The target is a DUF5659 domain-containing protein from an uncultured bacterium, and the sequence shown may be only one domain of it.

Target sequence: MKIITKDLFEASYLMSQGMQLQNVSGDNQTVLFQFEGAEELSVLKSKYEKGRAEANVRQFRNSMNYLKDILFSKLRKHKTEEYAWDADNRRF

The binder is an antibody Fv made of two chains, VH and VL, each numbered sequentially from its first residue.

Starting VH and VL sequences: VH: DVKLQESGGGSVKLGGSLKLSCVVSGFTFSDYDMSWVRQTPEKRLELVAVISESGGKTYYPDNVKGRFTISRDNAENTLYLQMSSLKSEDTALYYCARETSDSFNLGYWGQGTSVTVSS VL: DIQLTQSPASLAVSLGQRATISCRASQSVSLFNLDLMHWYQHKPGQPPKLLIKYVSNLESGVPARFSGSGSGTDFTLNIHPVEEEDTATYYCQHDYRFPLTFGGGTKLEIK

Folding the sequences together gives this model.
């Protein structure tokens, strides 16, 4: 079973519950977090959608920080490589 | 403690030139992109220029492009802004600013240096 | 360029009440699931101070009475309860792409 989500809180919750982040995909606008698993993954998704998700605060924070680091790394690379920098001004 | 100190402001006539400096301390200057931001008499904040940590990349908005040159001397911990062909709309308080570590949100600012362009 | 429209241009709020400041972007400022919108406080005689980055993340040392919300193009800075020291002009700013632009500012006064 696969769950693909752009919801940082859902992805952090799943990770905090021991689900393995399988893949990170998407484009410049949207990053998608992919999890794979069996019935446990389906149960966790249902709890999250119904507002019944519970997590250890430290584990949730650590999972969220890990996922946020991926987002910020993409942003830093975009800033360095894909921002429309203008290198022509040294001669003026 | 991060410290940014601008200098070099003053009064200058239309079409004139002026060079601003910003001496920094309290951080490794060569690790950070730097910006000049100005506050107009109408209290608007405007980006003036950005320079990458090595000095290899720069950015200028269209209204100053070709007239202003941002540069840095990493050995002297100093950021510069060379302004030329000055116009009345260049009258402002000019701030030196450093990004926070994660993007171009400007976490550290100097006190500013005043530039007045008069006819 | 991305234009940021703040409203109101000024407001006066009684001590202990709520101040709400709006910032509207001319287009989305979202990249990689991050809304690249930030808030600054500017008091006379001082440099601007970064209060909030990425919509809702308070900078170190900023009181919890400051909060931010919004997504896409519509963003809000909230101050509750308002204190005398909050007299300042507040600016939103995006860094979605160059040029980085600021809102026109909102002057907050305490009655």
């Amino acid at each position: 079973m696969k769950i693909i989500t752009k919801d940082l809180f859902e992805a952090s919750y799943l990770m905090s519950q021991g689900m393995q982040l399988q893949n990170v995909s998407g484009d410049n606008q949207t990053v998608l977090f992919q999890f794979e698993g069996a019935e446990e993954l389906s149960v966790l998704k249902s709890k999250y959608e119904k507002g019944r998700a519970e997590a250890n605060v430290r584990q949730f924070r650590n999972s969220m920080n890990y996922l946020k680091d991926i987002l910020f790394s993409k942003l830093r690379k975009h800033k360095t490589e894909e921002y429309a920098w203008d290198a022509d001004n040294r001669r003026f | 403690d991060v410290k940014l100190q601008e200098s070099g402001g003053g009064s200058v006539k239309l079409g004139g030139s002026l060079k601003l400096s910003c001496v920094v301390s309290g951080f490794t200057f060569s690790d950070y992109d730097m910006s000049w931001v100005r506050q107009t008499p109408e209290k608007r904040l405007e980006l003036v220029a950005v320079i990458s940590e090595s000095g290899g990349k720069t950015y200028y908005p269209d209204n100053v492009k070709g007239r202003f040159t941002i540069s840095r001397d990493n050995a002297e911990n100093t950021l510069y802004l060379q302004m030329s062909s000055l116009k009345s709309e260049d009258t402002a308080l000019y701030y030196c600013a450093r990004e926070t570590s994660d993007s171009f949100n400007l976490g550290y600012w100097g006190q500013g240096t005043s530039v007045t362009v008069s006819s | 360029d991305i234009q940021l429209t703040q409203s109101p241009a000024s407001l006066a709020v009684s001590l202990g009440q709520r101040a709400t400041i709006s910032c509207r972007a001319s287009q989305s400022v979202s990249l990689f699931n991050l809304d690249l919108m930030h808030w600054y406080q500017h008091k006379p005689g001082q440099p601007p101070k970064l209060l909030i980055k990425y919509v809702s993340n308070l900078e170190s040392g900023v009181p919890a009475r400051f909060s931010g919300s919004g997504s896409g193009t519509d963003f809000t800075l909230n101050i509750h309860p308002v204190e005398e020291e909050d007299t300042a002009t507040y600016y939103c700013q995006h860094d979605y792409r160059f040029p980085l632009t600021f809102g026109g500012g909102t002057k907050l006064e305490i009655k």

Every structure and every outcome here is computed by a structure prediction model; no assay has measured any of them.

The site on the target combines three surfaces. A helix offers Leu71, Phe72, Leu75 and Lys79, a strand offers Val31, and a loop offers Tyr83, Trp85 and Asp86. In the starting model, VH Asp33 and Glu99 form salt bridges with target Lys79, while VH Val50, Ser52, Lys57 and Phe104 gather around Trp85. VL Phe32, Leu34, Leu36 and Tyr54 cover the helix, and VL Phe98 lies against Tyr83 and Trp85.

Each mutant below is built from the parent sequence, meaning the best design so far, and is compared with it.

## Mutant 1: VL Ser30, Asn33 and Phe98

Ser30→Ala and Asn33→Asp fall in CDR-L1, and Phe98→Tyr in CDR-L3. Is this mutant predicted to bind the target better or worse than the parent sequence?

Result: Far worse than the parent sequence, by prediction. In the parent, VL Asn33 hydrogen-bonds with target Gln29 and Val31, Phe98 covers Tyr83 and Trp85, and Ser30 only grazes Gln29. The model cannot place the mutant reliably, so its new contacts are unknown. Asp33 adds a negative charge and Tyr98 a hydroxyl, but three mutations together leave the cause open. The parent is unchanged.

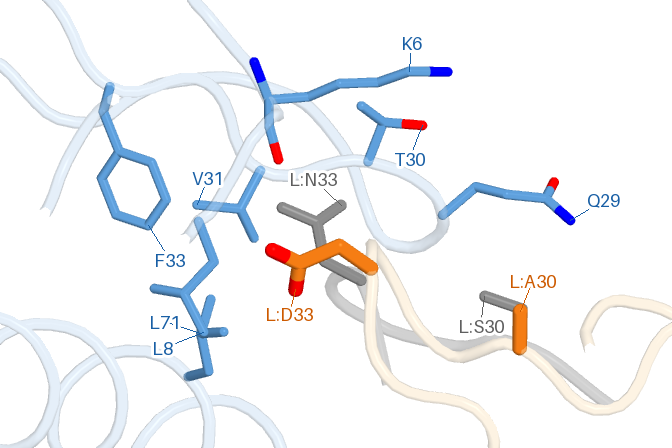
VL Asn33→Asp and Ser30→Ala laid onto the parent pose, with the old side chains gray, the new ones orange and target residues Lys6, Leu8, Gln29, Thr30, Val31, Phe33 and Leu71 blue. In every panel, a dashed line is a polar contact in that particular model; the text counts only contacts that most of the models share.

## Mutant 2: VH Ser52, VL Asn33 and Tyr54

The mutations are VH Ser52→Met in CDR-H2, VL Asn33→Lys in CDR-L1 and VL Tyr54→Val in CDR-L2. Do they reduce predicted binding?

Result: Yes, by a large margin. VH Ser52 sits against target Trp85, VL Asn33 hydrogen-bonds near Val31, and VL Tyr54 lies over Phe72 and Leu75. The mutant has no dependable modelled pose. Valine lacks tyrosine's ring and Lys33 brings a positive charge, yet neither can be blamed separately. The parent is unchanged.

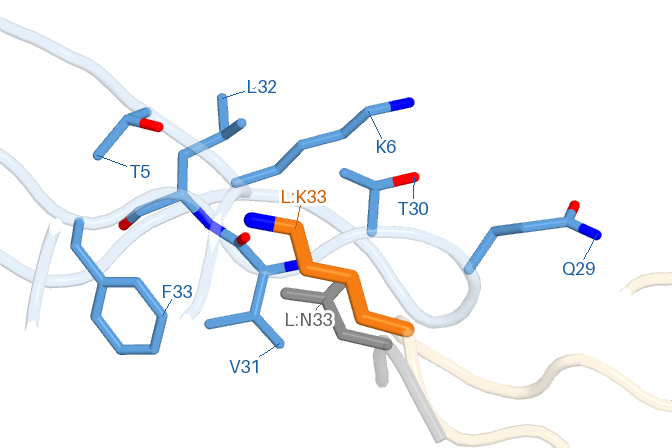
VL Asn33→Lys laid onto the parent pose, with target residues Thr5, Lys6, Gln29, Thr30, Val31, Leu32 and Phe33.

## Mutant 3: VL Phe98

Work out how the VL Phe98→Gln mutant, changed in CDR-L3, compares with the parent sequence in predicted affinity for the target.

Result: It falls far short of the parent sequence. VL Phe98 rests its ring against target Tyr83 and Trp85. Glutamine is polar and has no ring, so it probably makes a poor partner for two aromatic residues. The model finds no trustworthy pose for the mutant, and with a single mutation the loss belongs to this position. The parent is unchanged.

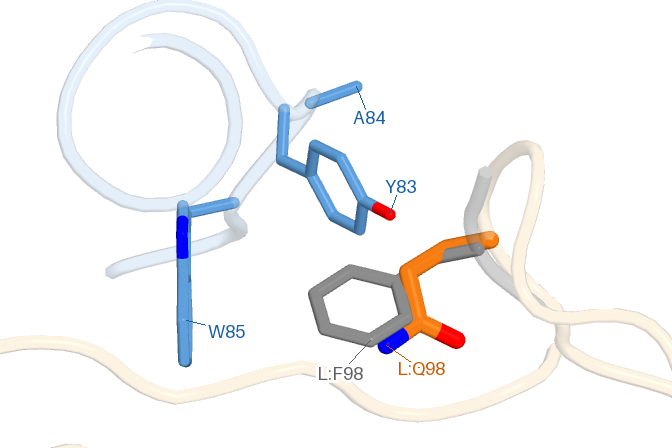
VL Phe98→Gln laid onto the parent pose, with target residues Tyr83, Ala84 and Trp85.

## Mutant 4: VH Gly56

Would the binder be expected to bind better or worse after VH Gly56→Val in CDR-H2?

Result: Neither; the prediction is about the same. VH Gly56 makes only slight contact with target Ala87, and Val56 makes only slight contact with Arg90. One marginal contact replaces another, which plausibly explains why so little changes. The mutation is not carried forward.

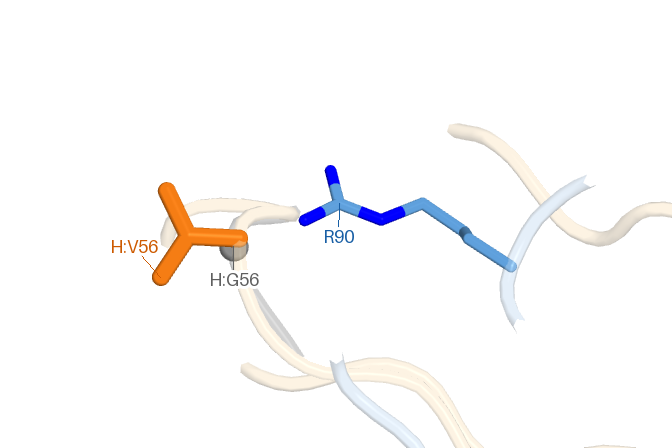
VH Gly56→Val, with target residue Arg90.

## Mutant 5: VH Asp102

Weaker or stronger, by prediction: the binder with VH Asp102→Pro in CDR-H3?

Result: Stronger. VH Asp102 touches only target Phe72. Pro102 reaches Phe72, Leu75 and Arg76, and its backbone hydrogen-bonds to Lys79. Next to it, VH Ser103 gains contact with Leu75. A likely reason is that a nonpolar ring suits Phe72 and Leu75 better than a charged side chain does. Pro102 is carried forward into the new parent.

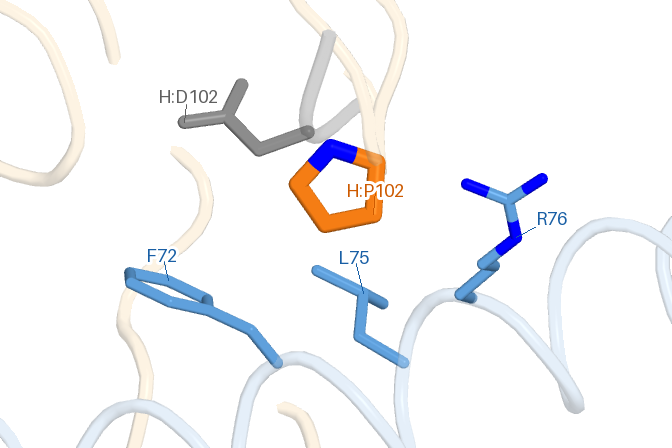
VH Asp102→Pro, with target residues Phe72, Leu75 and Arg76.

## Mutant 6: VH Asp33

Is the VH Asp33→Asn mutant, changed in CDR-H1, predicted to bind better or worse than the parent sequence?

Result: Far worse than the parent sequence. VH Asp33 forms a salt bridge with target Lys79. Asparagine is nearly the same size but uncharged, so it cannot keep that salt bridge, and the lost charge is the probable cause. The mutant's pose is unreliable in the model. The parent keeps Asp33.

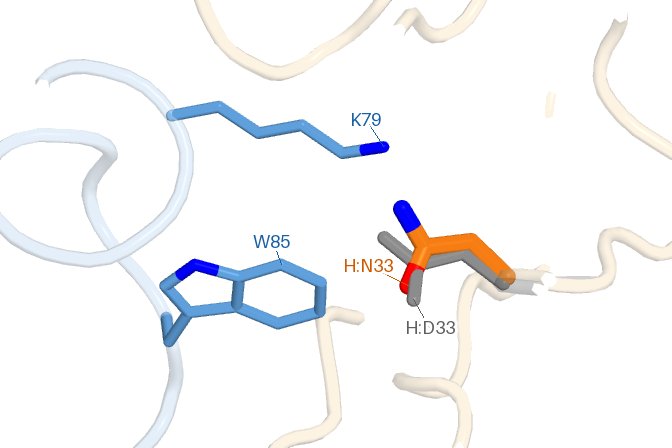
VH Asp33→Asn laid onto the parent pose, with target residues Lys79 and Trp85.

## Mutant 7: VH Asp33 and Tyr59, VL Phe32

The mutations are VH Asp33→Gly in CDR-H1, VH Tyr59→Val in CDR-H2 and VL Phe32→Ser in CDR-L1. Do they reduce predicted binding to the target?

Result: Yes, greatly. Glycine cannot form the salt bridge that VH Asp33 makes with Lys79. VL Phe32 sits among target Asn28, Val31, Lys74, Leu75 and His78, where serine is small and polar. VH Tyr59 has only light contacts. Mutant 6 suggests that losing Asp33 could be enough by itself; the shares of the other two are unknown, and the model gives no firm pose. The parent is unchanged.

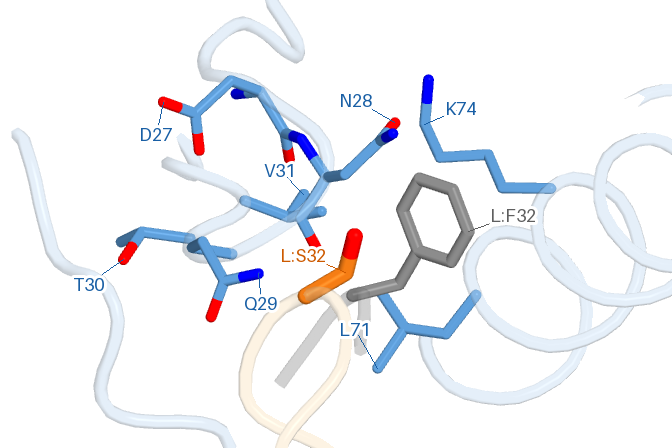
VL Phe32→Ser laid onto the parent pose, with target residues Asp27, Asn28, Gln29, Thr30, Val31, Leu71 and Lys74.

## Mutant 8: VH Asp33, VL Arg97 and Phe98

Compare the predicted affinity of a mutant carrying VH Asp33→Tyr in CDR-H1, with VL Arg97→Tyr and Phe98→Ile in CDR-L3, with that of the parent sequence.

Result: It falls far short. Tyrosine has no negative charge to offer target Lys79, and isoleucine, though nonpolar, lacks the ring that VL Phe98 sets against Tyr83, Ala84 and Trp85. VL Arg97 only brushes Tyr83. The pose is again uncertain, and the three effects cannot be separated. The parent is unchanged.

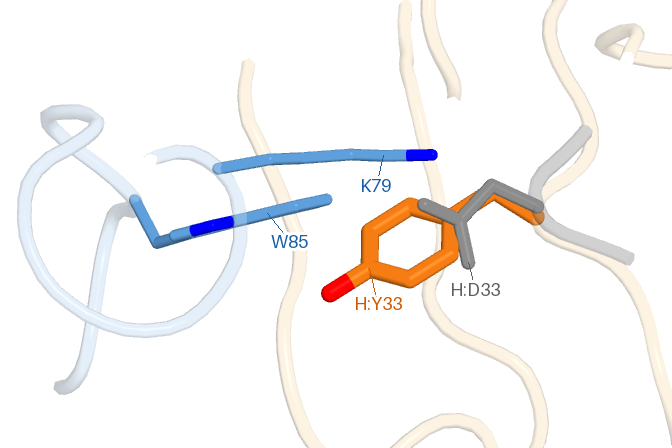
VH Asp33→Tyr laid onto the parent pose, with target residues Lys79 and Trp85.

## Mutant 9: VH Pro102 and Phe104, VL Asp95

Would the binder be expected to bind better or worse after VH Pro102→Phe and Phe104→Leu in CDR-H3, together with VL Asp95→Ser in CDR-L3?

Result: Much worse. VH Pro102 contacts target Phe72, Leu75 and Arg76; VH Phe104 lies against Lys79, Tyr83 and Trp85; and the backbone of VL Asp95 hydrogen-bonds to Tyr83. Leucine gives up an aromatic ring beside two aromatic target residues, which may contribute, but no mutation is isolated and no pose is dependable. The parent is unchanged.

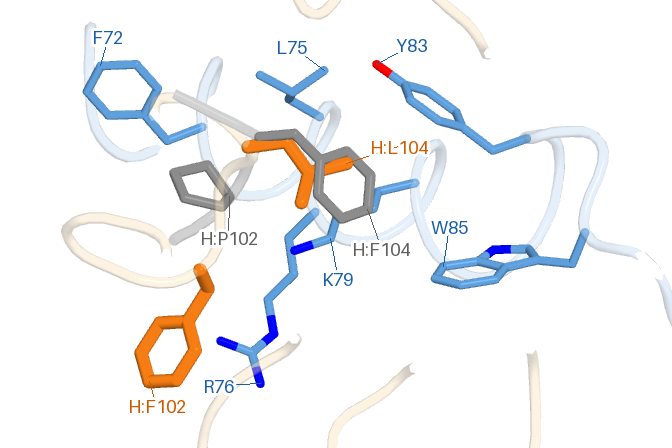
VH Pro102→Phe and Phe104→Leu laid onto the parent pose, with target residues Phe72, Leu75, Arg76, Lys79, Tyr83 and Trp85.

## Mutant 10: VH Glu53

Weaker or stronger, by prediction: the binder with VH Glu53→Lys in CDR-H2?

Result: Neither; it is about the same. The mutation reverses a charge, but neither Glu53 nor Lys53 holds a lasting contact with the target, which probably explains the small effect. The parent keeps Glu53.

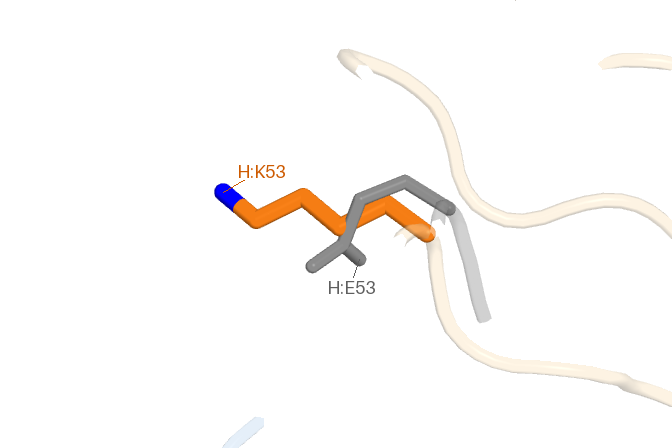
VH Glu53→Lys, with no target residue close enough to be drawn.

## Mutant 11: VL Arg97

Is the VL Arg97→Asp mutant, changed in CDR-L3, predicted to bind better or worse than the parent sequence?

Result: Far worse than the parent sequence. VL Arg97 has only a faint contact with target Tyr83, so the contacts do not explain so large a drop. The mutation reverses a charge, but the model gives no reliable pose that would show what follows. The parent keeps Arg97.

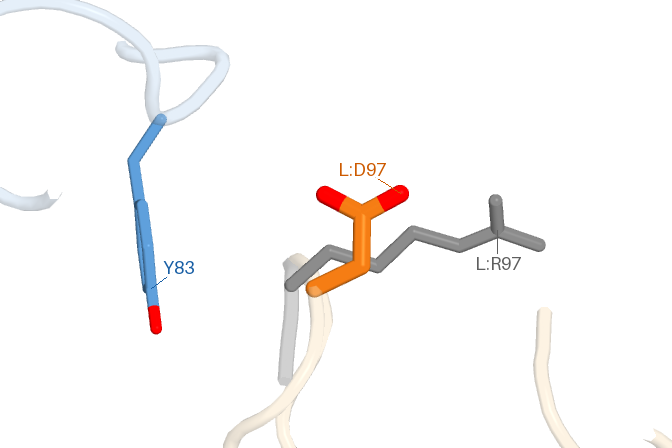
VL Arg97→Asp laid onto the parent pose, with target residue Tyr83.

## Mutant 12: VL Tyr54

Does VL Tyr54→Val in CDR-L2 reduce predicted binding?

Result: Yes, by a large margin. VL Tyr54 covers target Phe72 and Leu75, while Val54 holds no lasting contact, probably because it is smaller and has no ring. This time the pose can be read. VH Pro102 loses its hydrogen bond to Lys79 and VH Ser103 loses Leu75; new contacts from VL Leu31, Phe32 and Asn57 do not make up for this. The parent keeps Tyr54.

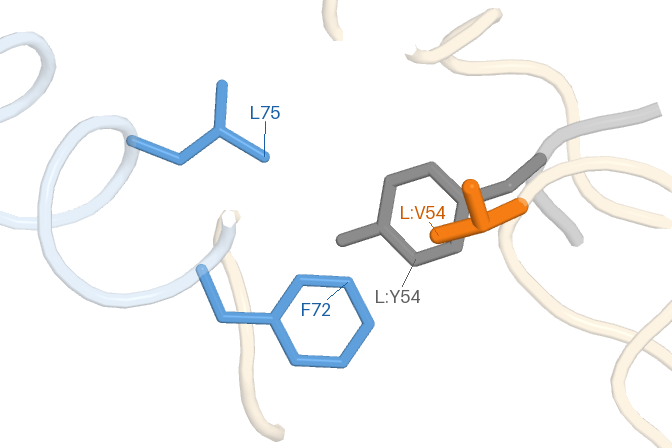
VL Tyr54→Val, with target residues Phe72 and Leu75.

## Mutant 13: VH Lys57

How does the VH Lys57→Val mutant, changed in CDR-H2, compare with the parent sequence in predicted affinity for the target?

Result: It falls far short. The side chain of VH Lys57 hydrogen-bonds to the backbone of target Thr80 and also lies against Trp85. Valine is shorter and cannot form a side-chain hydrogen bond, a likely reason for the loss. The model cannot settle on a pose. The parent keeps Lys57.

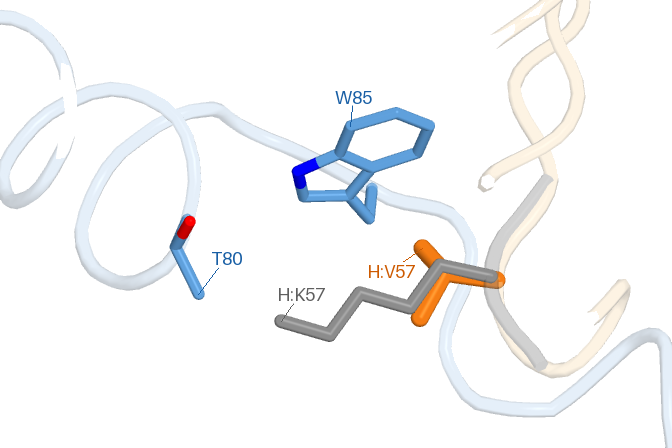
VH Lys57→Val laid onto the parent pose, with target residues Thr80 and Trp85.

## Mutant 14: VL Phe98

Would the binder be expected to bind better or worse after VL Phe98→Tyr, alone, in CDR-L3?

Result: Worse, and by a lot. Tyrosine keeps the ring that faces target Tyr83, Ala84 and Trp85 but adds a hydroxyl. Since glutamine also fails here, added polarity may be the shared problem, though the mutant has no firm pose to confirm it. The parent keeps Phe98.

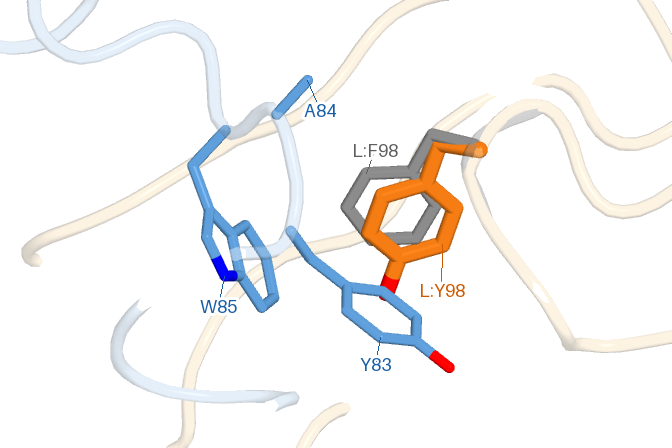
VL Phe98→Tyr laid onto the parent pose, with target residues Tyr83, Ala84 and Trp85.

## Mutant 15: VH Pro102

Weaker or stronger, by prediction: the binder with VH Pro102→Gln in CDR-H3?

Result: Weaker, though not as drastically as many mutants above. Gln102 still touches target Phe72 and Arg76 but loses Leu75 and the backbone hydrogen bond to Lys79. Its polar side chain probably suits Leu75 less well. New contacts from VL Leu31 to His78 and VL Tyr96 to Gln29 do not compensate. The parent keeps Pro102.

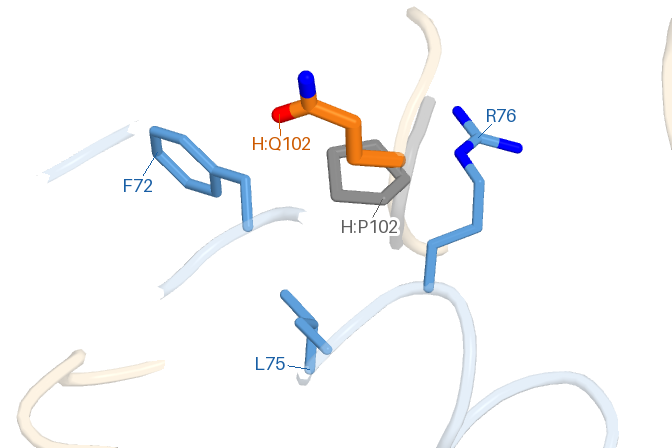
VH Pro102→Gln, with target residues Phe72, Leu75 and Arg76.

## Mutant 16: VH Glu53, VL Asn33 and Arg97

The mutations are VH Glu53→Lys in CDR-H2, VL Asn33→Leu in CDR-L1 and VL Arg97→Asp in CDR-L3. Is the mutant predicted to bind better or worse than the parent sequence?

Result: Better than the parent sequence. VL Asn33 hydrogen-bonds to the backbones of target Lys6 and Val31; Leu33 gives these up and instead meets Val31, Phe33 and Leu71, a nonpolar group that plausibly suits it. VL Asp97 now contacts Tyr83, and its side chain hydrogen-bonds to the backbone of Ala84. VH Lys53 still has no lasting contact. Lys53 is neutral alone and Asp97 is harmful alone, so the gain appears to depend on Leu33 or on the combination; Leu33 is not tested by itself. All three are carried forward.

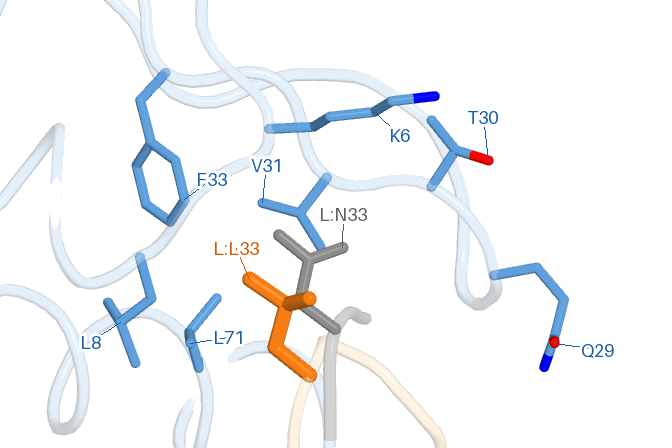
VL Asn33→Leu, with target residues Lys6, Leu8, Gln29, Thr30, Val31, Phe33 and Leu71.

## Mutant 17: VL Asp95

Does VL Asp95→Ile in CDR-L3 reduce predicted binding to the target?

Result: Yes, greatly. The listed contact is a hydrogen bond from the backbone of VL Asp95 to target Tyr83, which a new side chain need not remove, so the contacts do not fully explain the loss. Swapping a charged side chain for a nonpolar one may disturb the loop, but the mutant's pose is too uncertain to tell. The parent keeps Asp95.

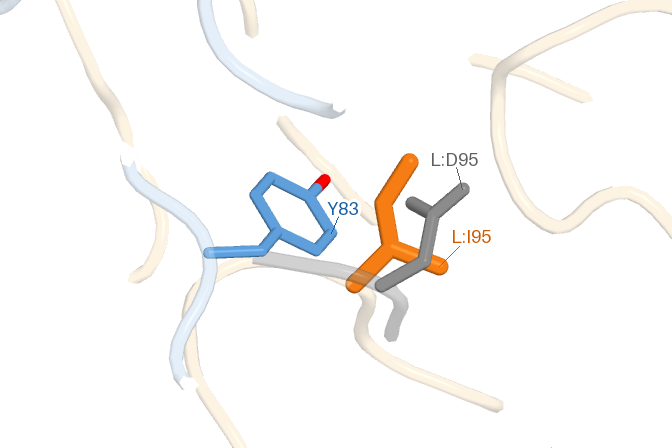
VL Asp95→Ile laid onto the parent pose, with target residue Tyr83.

## What this target wants from a binder

The best design overall is the parent sequence left after the last mutant. It carries VH Asp102→Pro and Glu53→Lys with VL Asn33→Leu and Arg97→Asp, and is predicted to bind far better than the starting design.

Final VH and VL sequences: VH: DVKLQESGGGSVKLGGSLKLSCVVSGFTFSDYDMSWVRQTPEKRLELVAVISKSGGKTYYPDNVKGRFTISRDNAENTLYLQMSSLKSEDTALYYCARETSPSFNLGYWGQGTSVTVSS VL: DIQLTQSPASLAVSLGQRATISCRASQSVSLFLLDLMHWYQHKPGQPPKLLIKYVSNLESGVPARFSGSGSGTDFTLNIHPVEEEDTATYYCQHDYDFPLTFGGGTKLEIK

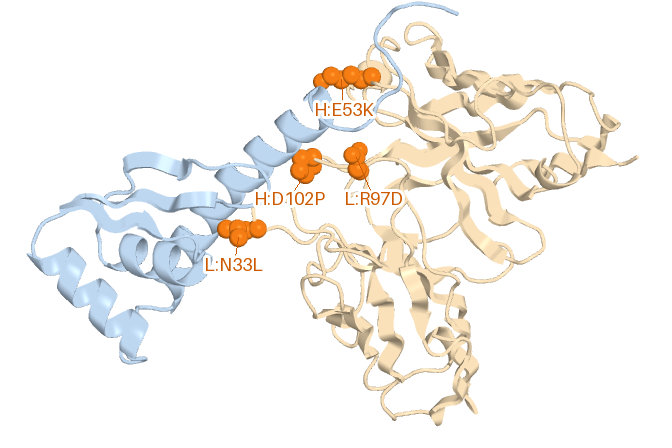
The whole final complex, with the target pale blue, the binder pale orange and the side chains that differ from the start shown as orange spheres.

The predictions favor a negative charge at VH 33 to pair with target Lys79; even uncharged asparagine loses heavily. They favor lysine at VH 57, where valine fails beside Thr80 and Trp85. At VH 102, a compact nonpolar proline does better than aspartate or glutamine against Phe72 and Leu75, while phenylalanine fails only in company and so remains unsettled.

On VL, phenylalanine at 98 suits Tyr83 and Trp85, and polar replacements are best avoided, even tyrosine. Tyr54 should keep its broad ring over Phe72 and Leu75. Asp95 is best left alone, although the reason is unclear. Leucine at 33 looks promising near Val31, Phe33 and Leu71, but it is seen only alongside Asp97, which fails when paired with Asn33; the two are best treated as a set. VL Phe32 also looks central, though its one replacement comes with other mutations.

VH 53 and 56 lie at the margin, and the changes tried there alone matter little. Effort is better spent on keeping the charge facing Lys79 and the nonpolar and aromatic cover over the helix and the Tyr83 to Trp85 loop.